The target was phosphoribosyl-ATP pyrophosphatase from Alkalilimnicola ehrlichii.

Target sequence: MSEQRDILKALAEVLEERRQADPATSYVAKLHHKGLDAILKKVGEEATEAVVAAKGGDRSQVIYETADLWFHSLIMLSACDAGPDDVLAELERRFGLSGIDEKAARNGQ

Starting nanobody, numbered sequentially along the chain: QVQLVESGGGLVQAGDSLRLSCAASGRTSGLAWEGWFRQAPGKERERVASIFFDDGETDYADSVKGRFTISRDNAKRTLYLQMNTLKPEDTAVYYCAAEGGISNFYWGQGTQVTVSS

Backbone model:
């Protein structure tokens, strides 16, 4: 089995390239051109759609709406000069701190 | 997958009006925008007009502002381009286009518009 491709990294690279496209014919460029508030509105809307889908119990719809939420979250991260690797590093930090690193910190390093 | 089919092209006289239609079929619920492009012989394809689904915002090339109007009938899944006060330089193949999903672009086959002087 080959290593699974890092789709989040690949998507973030595409989204970064699309920031420079024509806002009249690129959704990503349009959102960046309109500014952070427009991007944040989309993140909030997609979060609501994901909640509604989960309440409705349709597995396919939950996956679909969650993918839209992640997509717009990546656009938000890009607008804040961040990417999915920054979020994954933070999650990894939290995961690693739950046992071993917490013990080391209590012992005074 | 989205399929786009243009219609309404033809031969008209300068000063006439013409309305182009673009019927969309397939999974159109994920489209972000639809629009019209055109390509005259020997020239690069250029954007004519676009409309975004989320807020209805429209944009026009300077060469057509005030003469062309883009609109959409959501119930019929049909995009329109009303072309008024046509000029010979509007002669081109007109293409319907859309963006959906993660950078998927869709194109129609085109419809010829010829404006004689």
């Amino acid at each position: 089995m080959s290593e699974q491709r890092d789709i989040l990294k690949a998507l973030a690279e595409v989204l970064e390239e699309r920031r420079q496209a024509d806002p009249a014919t690129s959704y990503v460029a349009k959102l960046h051109h309109k500014g952070l508030d427009a991007i944040l509105k989309k993140v909030g809307e997609e979060a609501t759609e994901a909640v509604v889908a989960a309440k409705g119990g349709d597995r396919s719809q939950v996956i679909y709406e969650t993918a839209d939420l992640w997509f717009h979250s990546l656009i938000m991260l890009s607008a804040c000069d961040a990417g999915p690797d920054d979020v994954l590093a933070e999650l990894e930090r939290r995961f690693g701190l739950s046992g071993i690193d917490e013990k080391a910190a209590r012992n005074g390093q | 997958q989205v399929q786009l089919v243009e219609s309404g092209g033809g031969l008209v006289q300068a000063g006439d009006s013409l309305r182009l239609s673009c019927a969309a079929s397939g999974r159109t619920s994920g489209l972000a925008w639809e629009g019209w492009f055109r390509q005259a012989p020997g020239k690069e394809r250029e954007r004519v007009a676009s409309i975004f689904f989320d807020d209805g915002e429209t944009d026009y090339a300077d060469s057509v502002k005030g003469r062309f109007t883009i609109s959409r009938d959501n119930a019929k899944r049909t995009l329109y381009l009303q072309m008024n006060t046509l000029k010979p330089e509007d002669t081109a193949v007109y293409y319907c286009a859309a963006e959906g999903g993660i950078s998927n672009f869709y194109w129609g086959q085109g419809t010829q518009v010829t404006v004689s002087s």

All structures and outcomes were computed rather than measured, with each mutation's effect inferred from how a structure prediction model scored the interface.

## Candidate 1: F52L and I102P

The binder's F52, in CDR2, rested against target residues A24 and K30, while I102, in CDR3, touched the target's L11 and F71. With F52L and I102P, the candidate scored below the starting design. The model could not place it reliably. Losing the aromatic ring or constraining CDR3 with proline could each have been responsible.

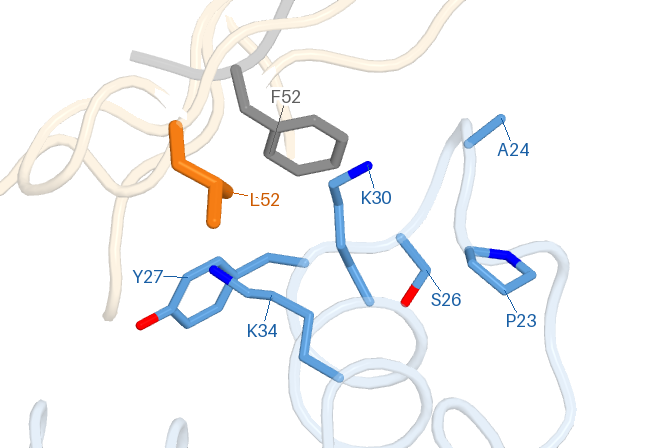
F52L near target residues A24, Y27 and K30, with the old side chain gray, the new one orange and the target's residues blue. In every panel, a dashed line is a polar contact in that particular model; the text follows the consensus of the predictions, so the two can differ.

## Candidate 2: A32S and I102Y

A32S altered a CDR1 residue lying against the target's Y27, and I102Y replaced the isoleucine touching L11 and F71. The pair scored about level with the start and was not kept. Both new side chains had the same partners as the old ones, so their hydroxyl groups apparently added little.

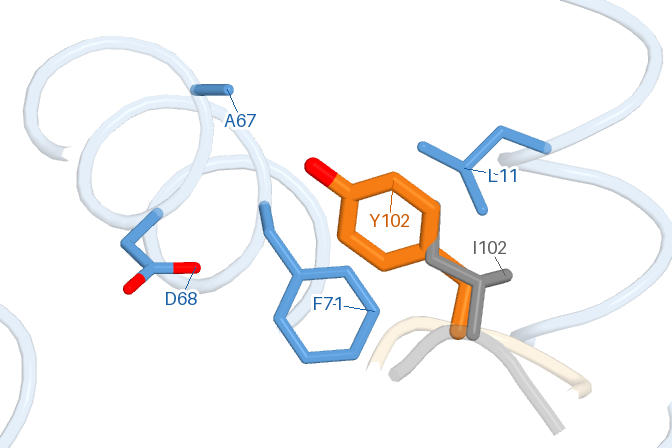
I102Y beside target residues L11, A67, D68 and F71.

## Candidate 3: W33T and F52I

In CDR1, W33 lay against the target's T25 and hydrogen-bonded to its backbone, while F52 touched A24 and K30. Combining W33T with F52I gave a score below the start. No dependable pose emerged. Two smaller, branched side chains may have covered this target loop poorly, though neither could be blamed individually.

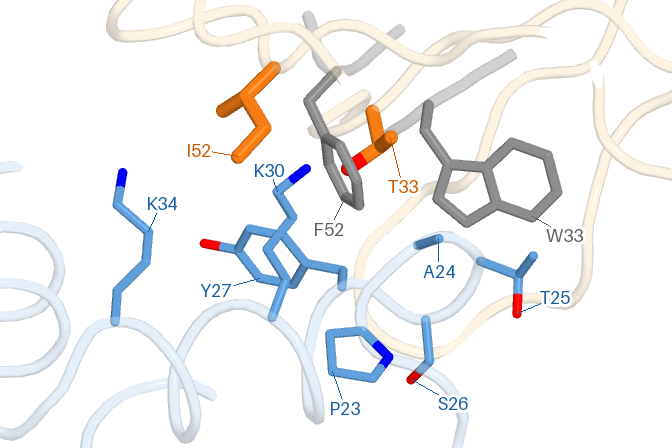
W33T and F52I near target residues A24, T25 and K30.

## Candidate 4: I102Y

Here I102Y came alone, again at the contact with the target's L11 and F71. The score was essentially unchanged, and the starting design stayed. Tyrosine met the same two residues, suggesting that this greasy patch accepted a ring about as readily as isoleucine.

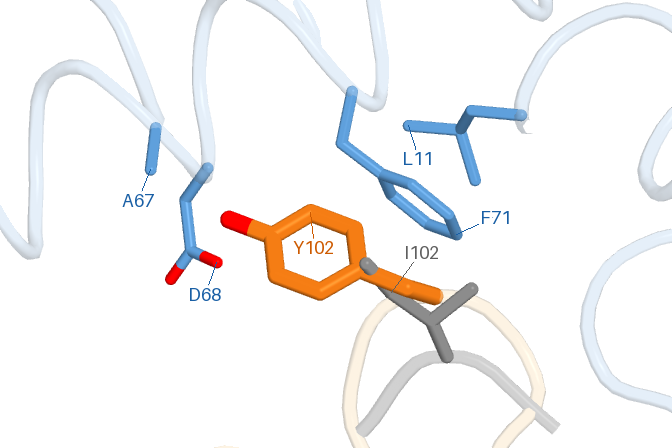
I102Y with target residues L11 and F71.

## Candidate 5: E99Y

E99Y replaced a CDR3 glutamate that hydrogen-bonded to the backbone of the target's Y27. This candidate fell below the start. Its position on the target was uncertain, but a bulky ring may have been hard to fit so close to the target's backbone.

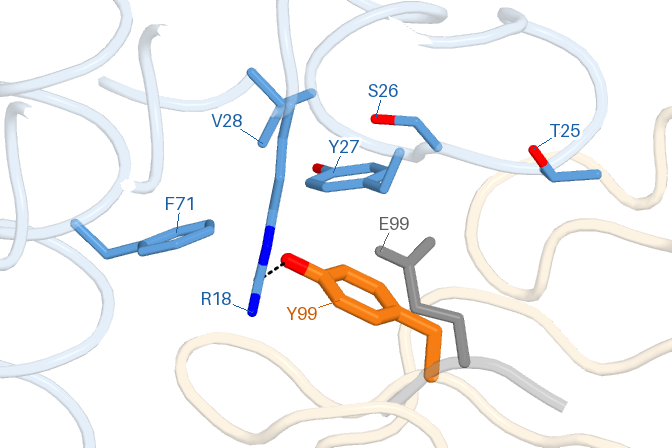
E99Y near target residues R18, S26 and Y27.

## Candidate 6: G30W and E99S

G30, in CDR1, only grazed the target's Y64, and E99 made its hydrogen bond to Y27. G30W with E99S scored on a par with the start and was set aside. W30 leaned on the target's Y64 and A67, while S99 had no lasting contact. The glutamate was therefore dispensable here, although the tryptophan may have offset its loss.

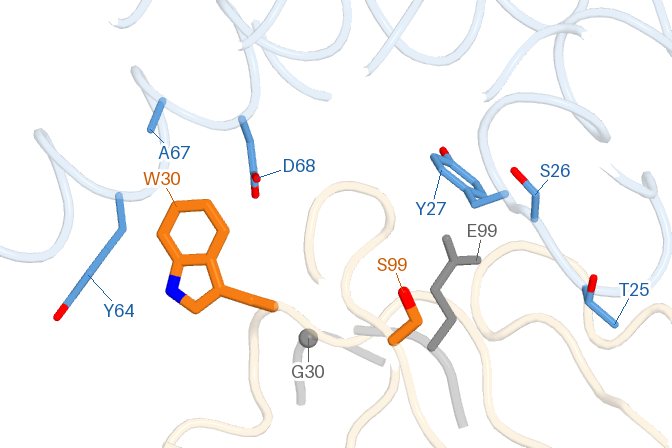
G30W and E99S with target residues Y27, Y64 and A67.

## Candidate 7: G30I and D55E

G30I enlarged the glycine near the target's Y64, and D55E lengthened a CDR2 aspartate that formed salt bridges with K30 and K34. The score hardly moved, and neither mutation was kept. The binder shifted, bringing I30 to the target's F71 and both D54 and E55 to its K42. E55 also neared the target's negative E45, and D54 left K30, so gains and losses may have cancelled.

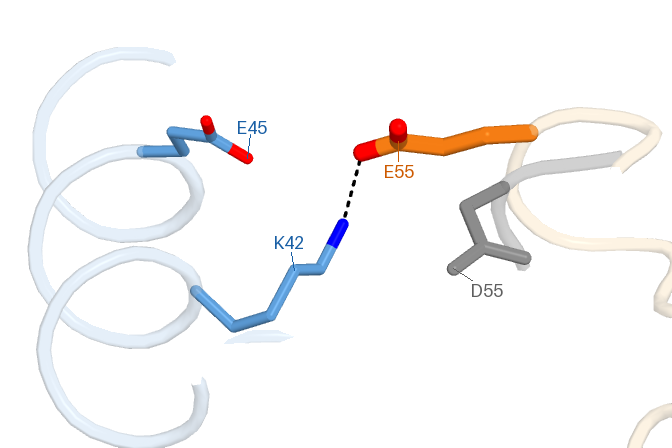
D55E near target residues K42 and E45, with the old binder laid onto the new pose.

## Candidate 8: W33Q

W33Q removed the ring that covered the target's T25 and hydrogen-bonded to its backbone. The result was roughly a tie with the start, which stayed in place. Glutamine preserved the hydrogen bond, and the binder's D54 gained contact with Y27 as I102 lost F71. The bond may have mattered more than the ring.

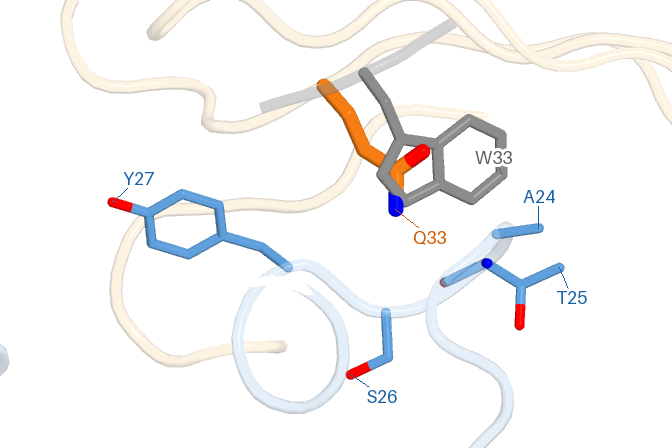
W33Q beside target residues A24, T25 and S26.

## Candidate 9: G30P and E99Y

G30P changed the glycine brushing the target's Y64, while E99Y again removed the glutamate bonded to Y27. Together they scored below the start. The predicted pose was unreliable, as with E99Y alone, so tyrosine could have accounted for the drop and proline's effect remained unknown.

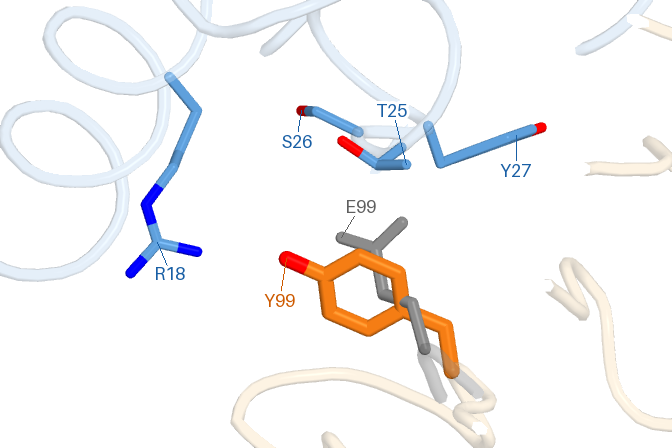
E99Y near target residues R18, S26 and Y27, with the variant laid onto the earlier design's pose.

## Candidate 10: I102Y and S103I

I102 touched the target's L11 and F71, and its CDR3 neighbor S103 hydrogen-bonded to R18. I102Y with S103I scored far above the start, making this the best design so far.

Y102 now nestled among the target's Y27, D68, F71 and H72, with a hydrogen bond to D68. I103 lay against R18 and F71 and bonded to R18 through its backbone, leaving its side chain free to bury nonpolar surface. Since I102Y alone had made little difference, the gain needed S103I, either by itself or by helping the tyrosine settle among new partners.

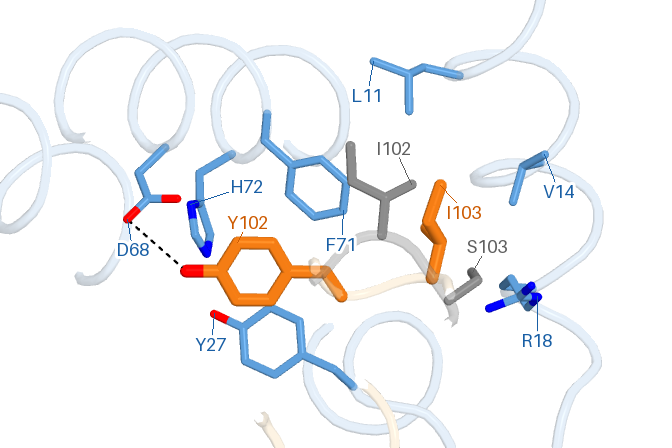
I102Y and S103I among target residues R18, Y27, D68, F71 and H72.

## Candidate 11: W33H and Y102W

W33H changed the tryptophan on the target's T25, and Y102W changed the tyrosine among Y27, D68, F71 and H72. The candidate landed far below the best design so far. H33 touched T25 without the hydrogen bond, while W102 lay against L11, A67 and F71. The binder's I103 also lost F71, and its R47 lost a salt bridge to D22. The larger ring may have displaced CDR3, but either mutation could have contributed.

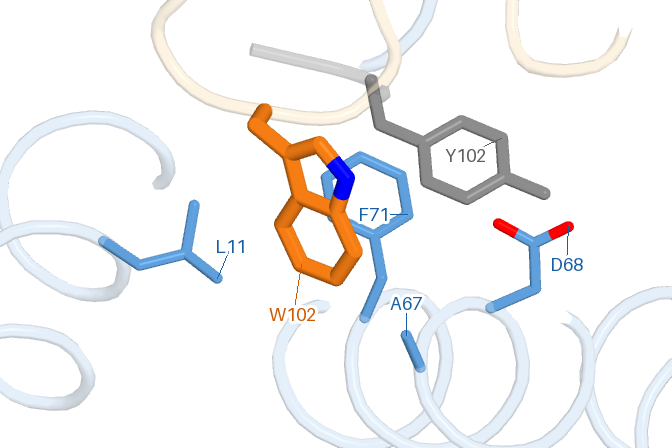
Y102W near target residues L11, A67 and F71, with the old binder laid onto the new pose.

## Candidate 12: D54E

D54E added one carbon to a CDR2 side chain that formed a salt bridge with the target's K30. It scored above the best design so far and was carried forward. The contacts did not explain this: E54 gave up that bridge and approached the like-charged E45. Extra reach toward the target's K42 was one possible reason.

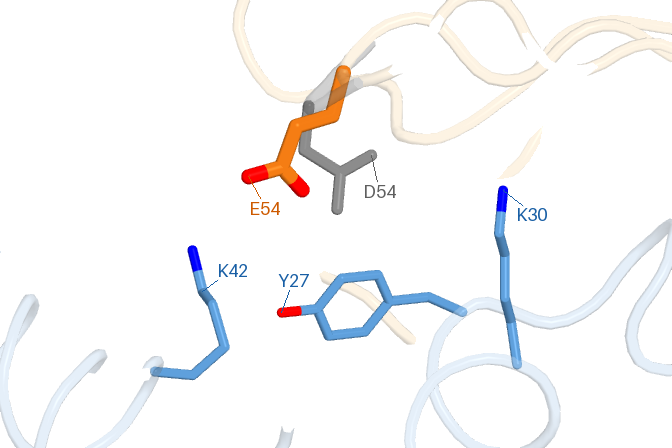
D54E with target residues Y27, K30 and K42.

## Candidate 13: D55K and Y102R

D55 paired with the target's K30 and K34, and Y102 sat among Y27, D68, F71 and H72. With D55K and Y102R, the score dropped far below the best design so far. K55 made no stable contact, as might be expected of a lysine facing lysines. R102 formed salt bridges with the target's E46 and D68, but lost H72 and came near the positive K42. The new bridges did not make up for the pair's costs.

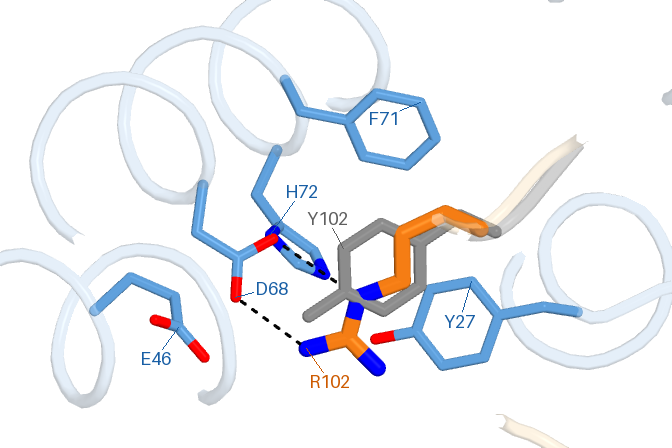
Y102R among target residues Y27, E46, D68 and F71.

## Candidate 14: D59N and I103G

D59, in CDR2, touched the target's A24, while I103 by now lay against V14 and F71 and bonded to R18. D59N plus I103G scored far below the best design so far. N59 still touched A24. G103 kept the backbone bond but lost both nonpolar contacts, and the binder's F52 and Y102 lost Y27 while E99 lost a salt bridge to R18. The missing isoleucine was the likelier cause, though it was not isolated.

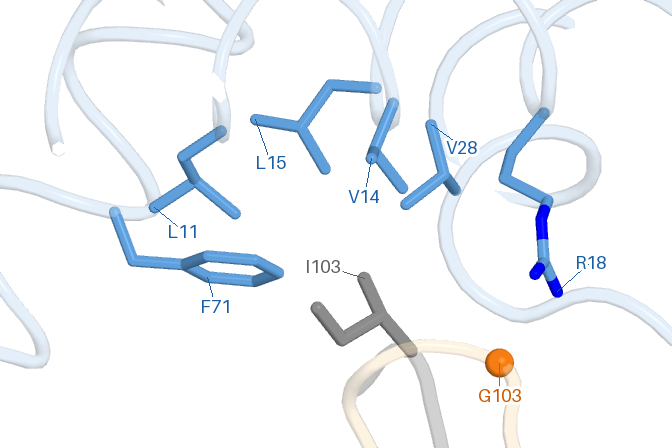
I103G near target residues V14, R18 and F71.

## Candidate 15: F52P and D59E

F52P removed a ring spanning the target's A24, Y27 and K30, and D59E lengthened the aspartate beside A24. This pair came in below the best design so far. E59 kept its contact, but P52 only brushed K30. The binder also lost S50's hydrogen bond to A24 and D55's salt bridge to K30, suggesting that proline had disturbed CDR2.

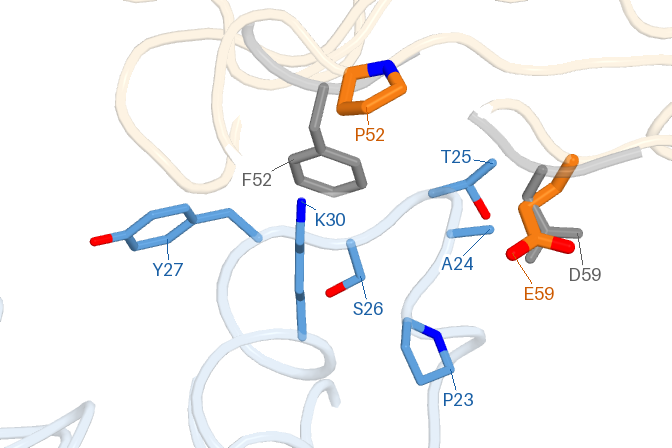
F52P and D59E beside target residues A24, Y27 and K30.

## Candidate 16: A32S and T58I

A32 rested on the target's Y27, whereas T58, in CDR2, had no persistent target contact. A32S with T58I scored above the best design so far, and both were retained. S32 still touched Y27, I58 stayed off the target, and the binder's E99 gained a contact with Y27. That offered little explanation, and neither mutation could be credited alone.

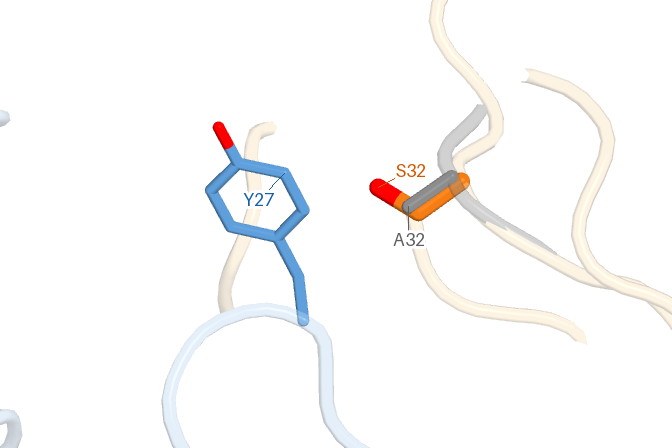
A32S next to the target's Y27.

## Candidate 17: G30T and E57D

G30 no longer made a regular target contact, and E57, in CDR2, formed a salt bridge with the target's K30. G30T with E57D roughly matched the best design so far and was not adopted. T30 just reached the target's Y64, and D57 kept the bridge, so either acid seemed long enough.

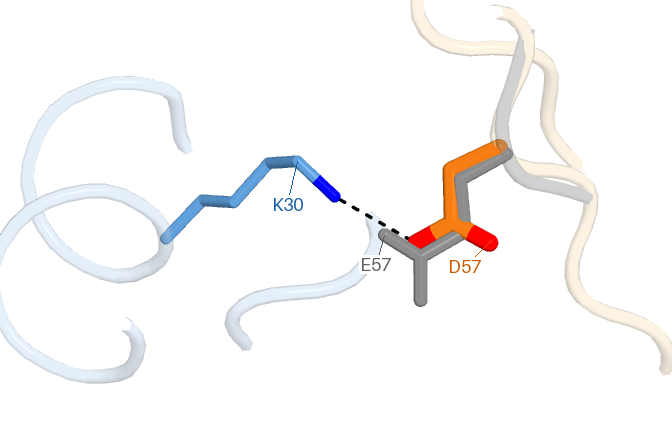
E57D beside the target's K30.

## Candidate 18: F53L and E57D

F53L changed a CDR2 residue with no consistent target contact, while E57D again shortened the acid paired with the target's K30. The score was about even with the best design so far, which remained in place. L53 stayed clear of the target and the salt bridge survived, leaving little reason for a difference.

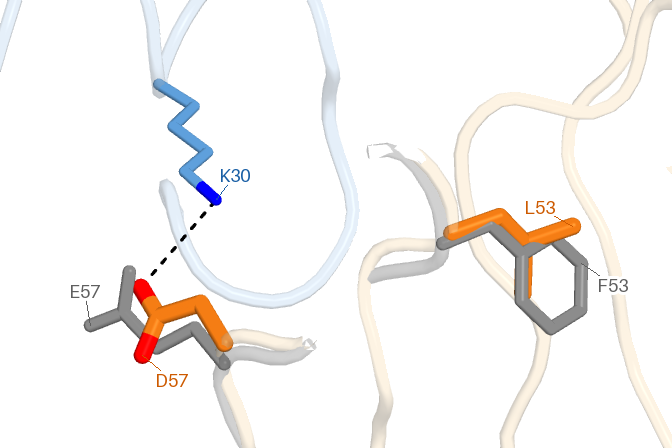
E57D and F53L, shown with the target's K30.

## Candidate 19: E99Q and Y102L

E99 now formed a salt bridge with the target's R18, touched S26 and Y27, and bonded to Y27's backbone. Y102 lay among Y27, D68, F71 and H72. E99Q with Y102L scored far below the best design so far. The model found no convincing placement, so the lost charge, the lost ring or both might have been responsible.

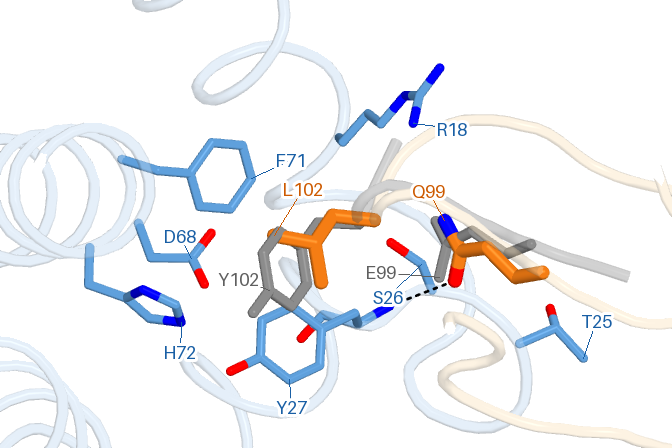
E99Q and Y102L near target residues R18, Y27, D68, F71 and H72.

## What the predictions favored

Candidate 16 was the best overall, carrying A32S, D54E, T58I, I102Y and S103I. It scored far above the start, with a confidently predicted interface.

Final sequence: QVQLVESGGGLVQAGDSLRLSCAASGRTSGLSWEGWFRQAPGKERERVASIFFEDGEIDYADSVKGRFTISRDNAKRTLYLQMNTLKPEDTAVYYCAAEGGYINFYWGQGTQVTVSS

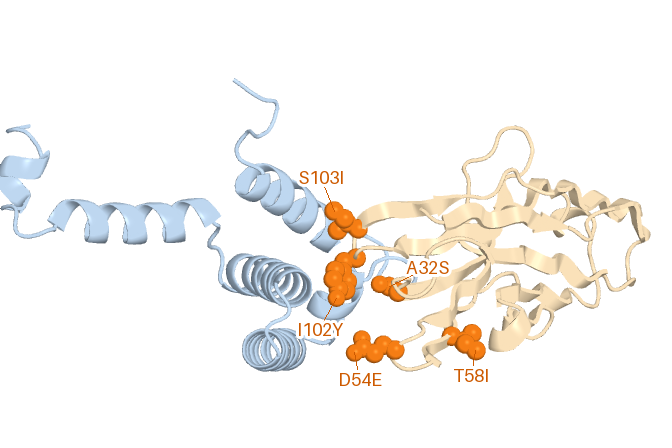
The final complex, with the target pale blue, the binder pale orange and side chains that differ from the start as orange spheres.

The predictions most clearly favored a CDR3 that covered the target's helical surface around F71. Tyrosine at binder position 102 met Y27, D68, F71 and H72, while isoleucine at 103 covered V14 and F71. The target's R18 was held by the backbone of 103, the charge of E99 and the ring of F105.

Along the target's D22 to Y27 stretch, the predictions favored an aromatic F52, a small residue at 32, and a side chain at 33 able to hydrogen-bond to the backbone, whether tryptophan or glutamine. The binder's S50 bonded to A24, and framework R47 paired with D22. The target's lysines suited an acidic CDR2: E54 reached K42 in the final model, D55 met K30 and K34, and either acid at 57 met K30.

The clearest thing to avoid was tyrosine at 99. Evidence from paired mutations also argued against replacing F52, reversing the charge at 55, stripping the side chain from 103, or exchanging Y102 for tryptophan, arginine or leucine.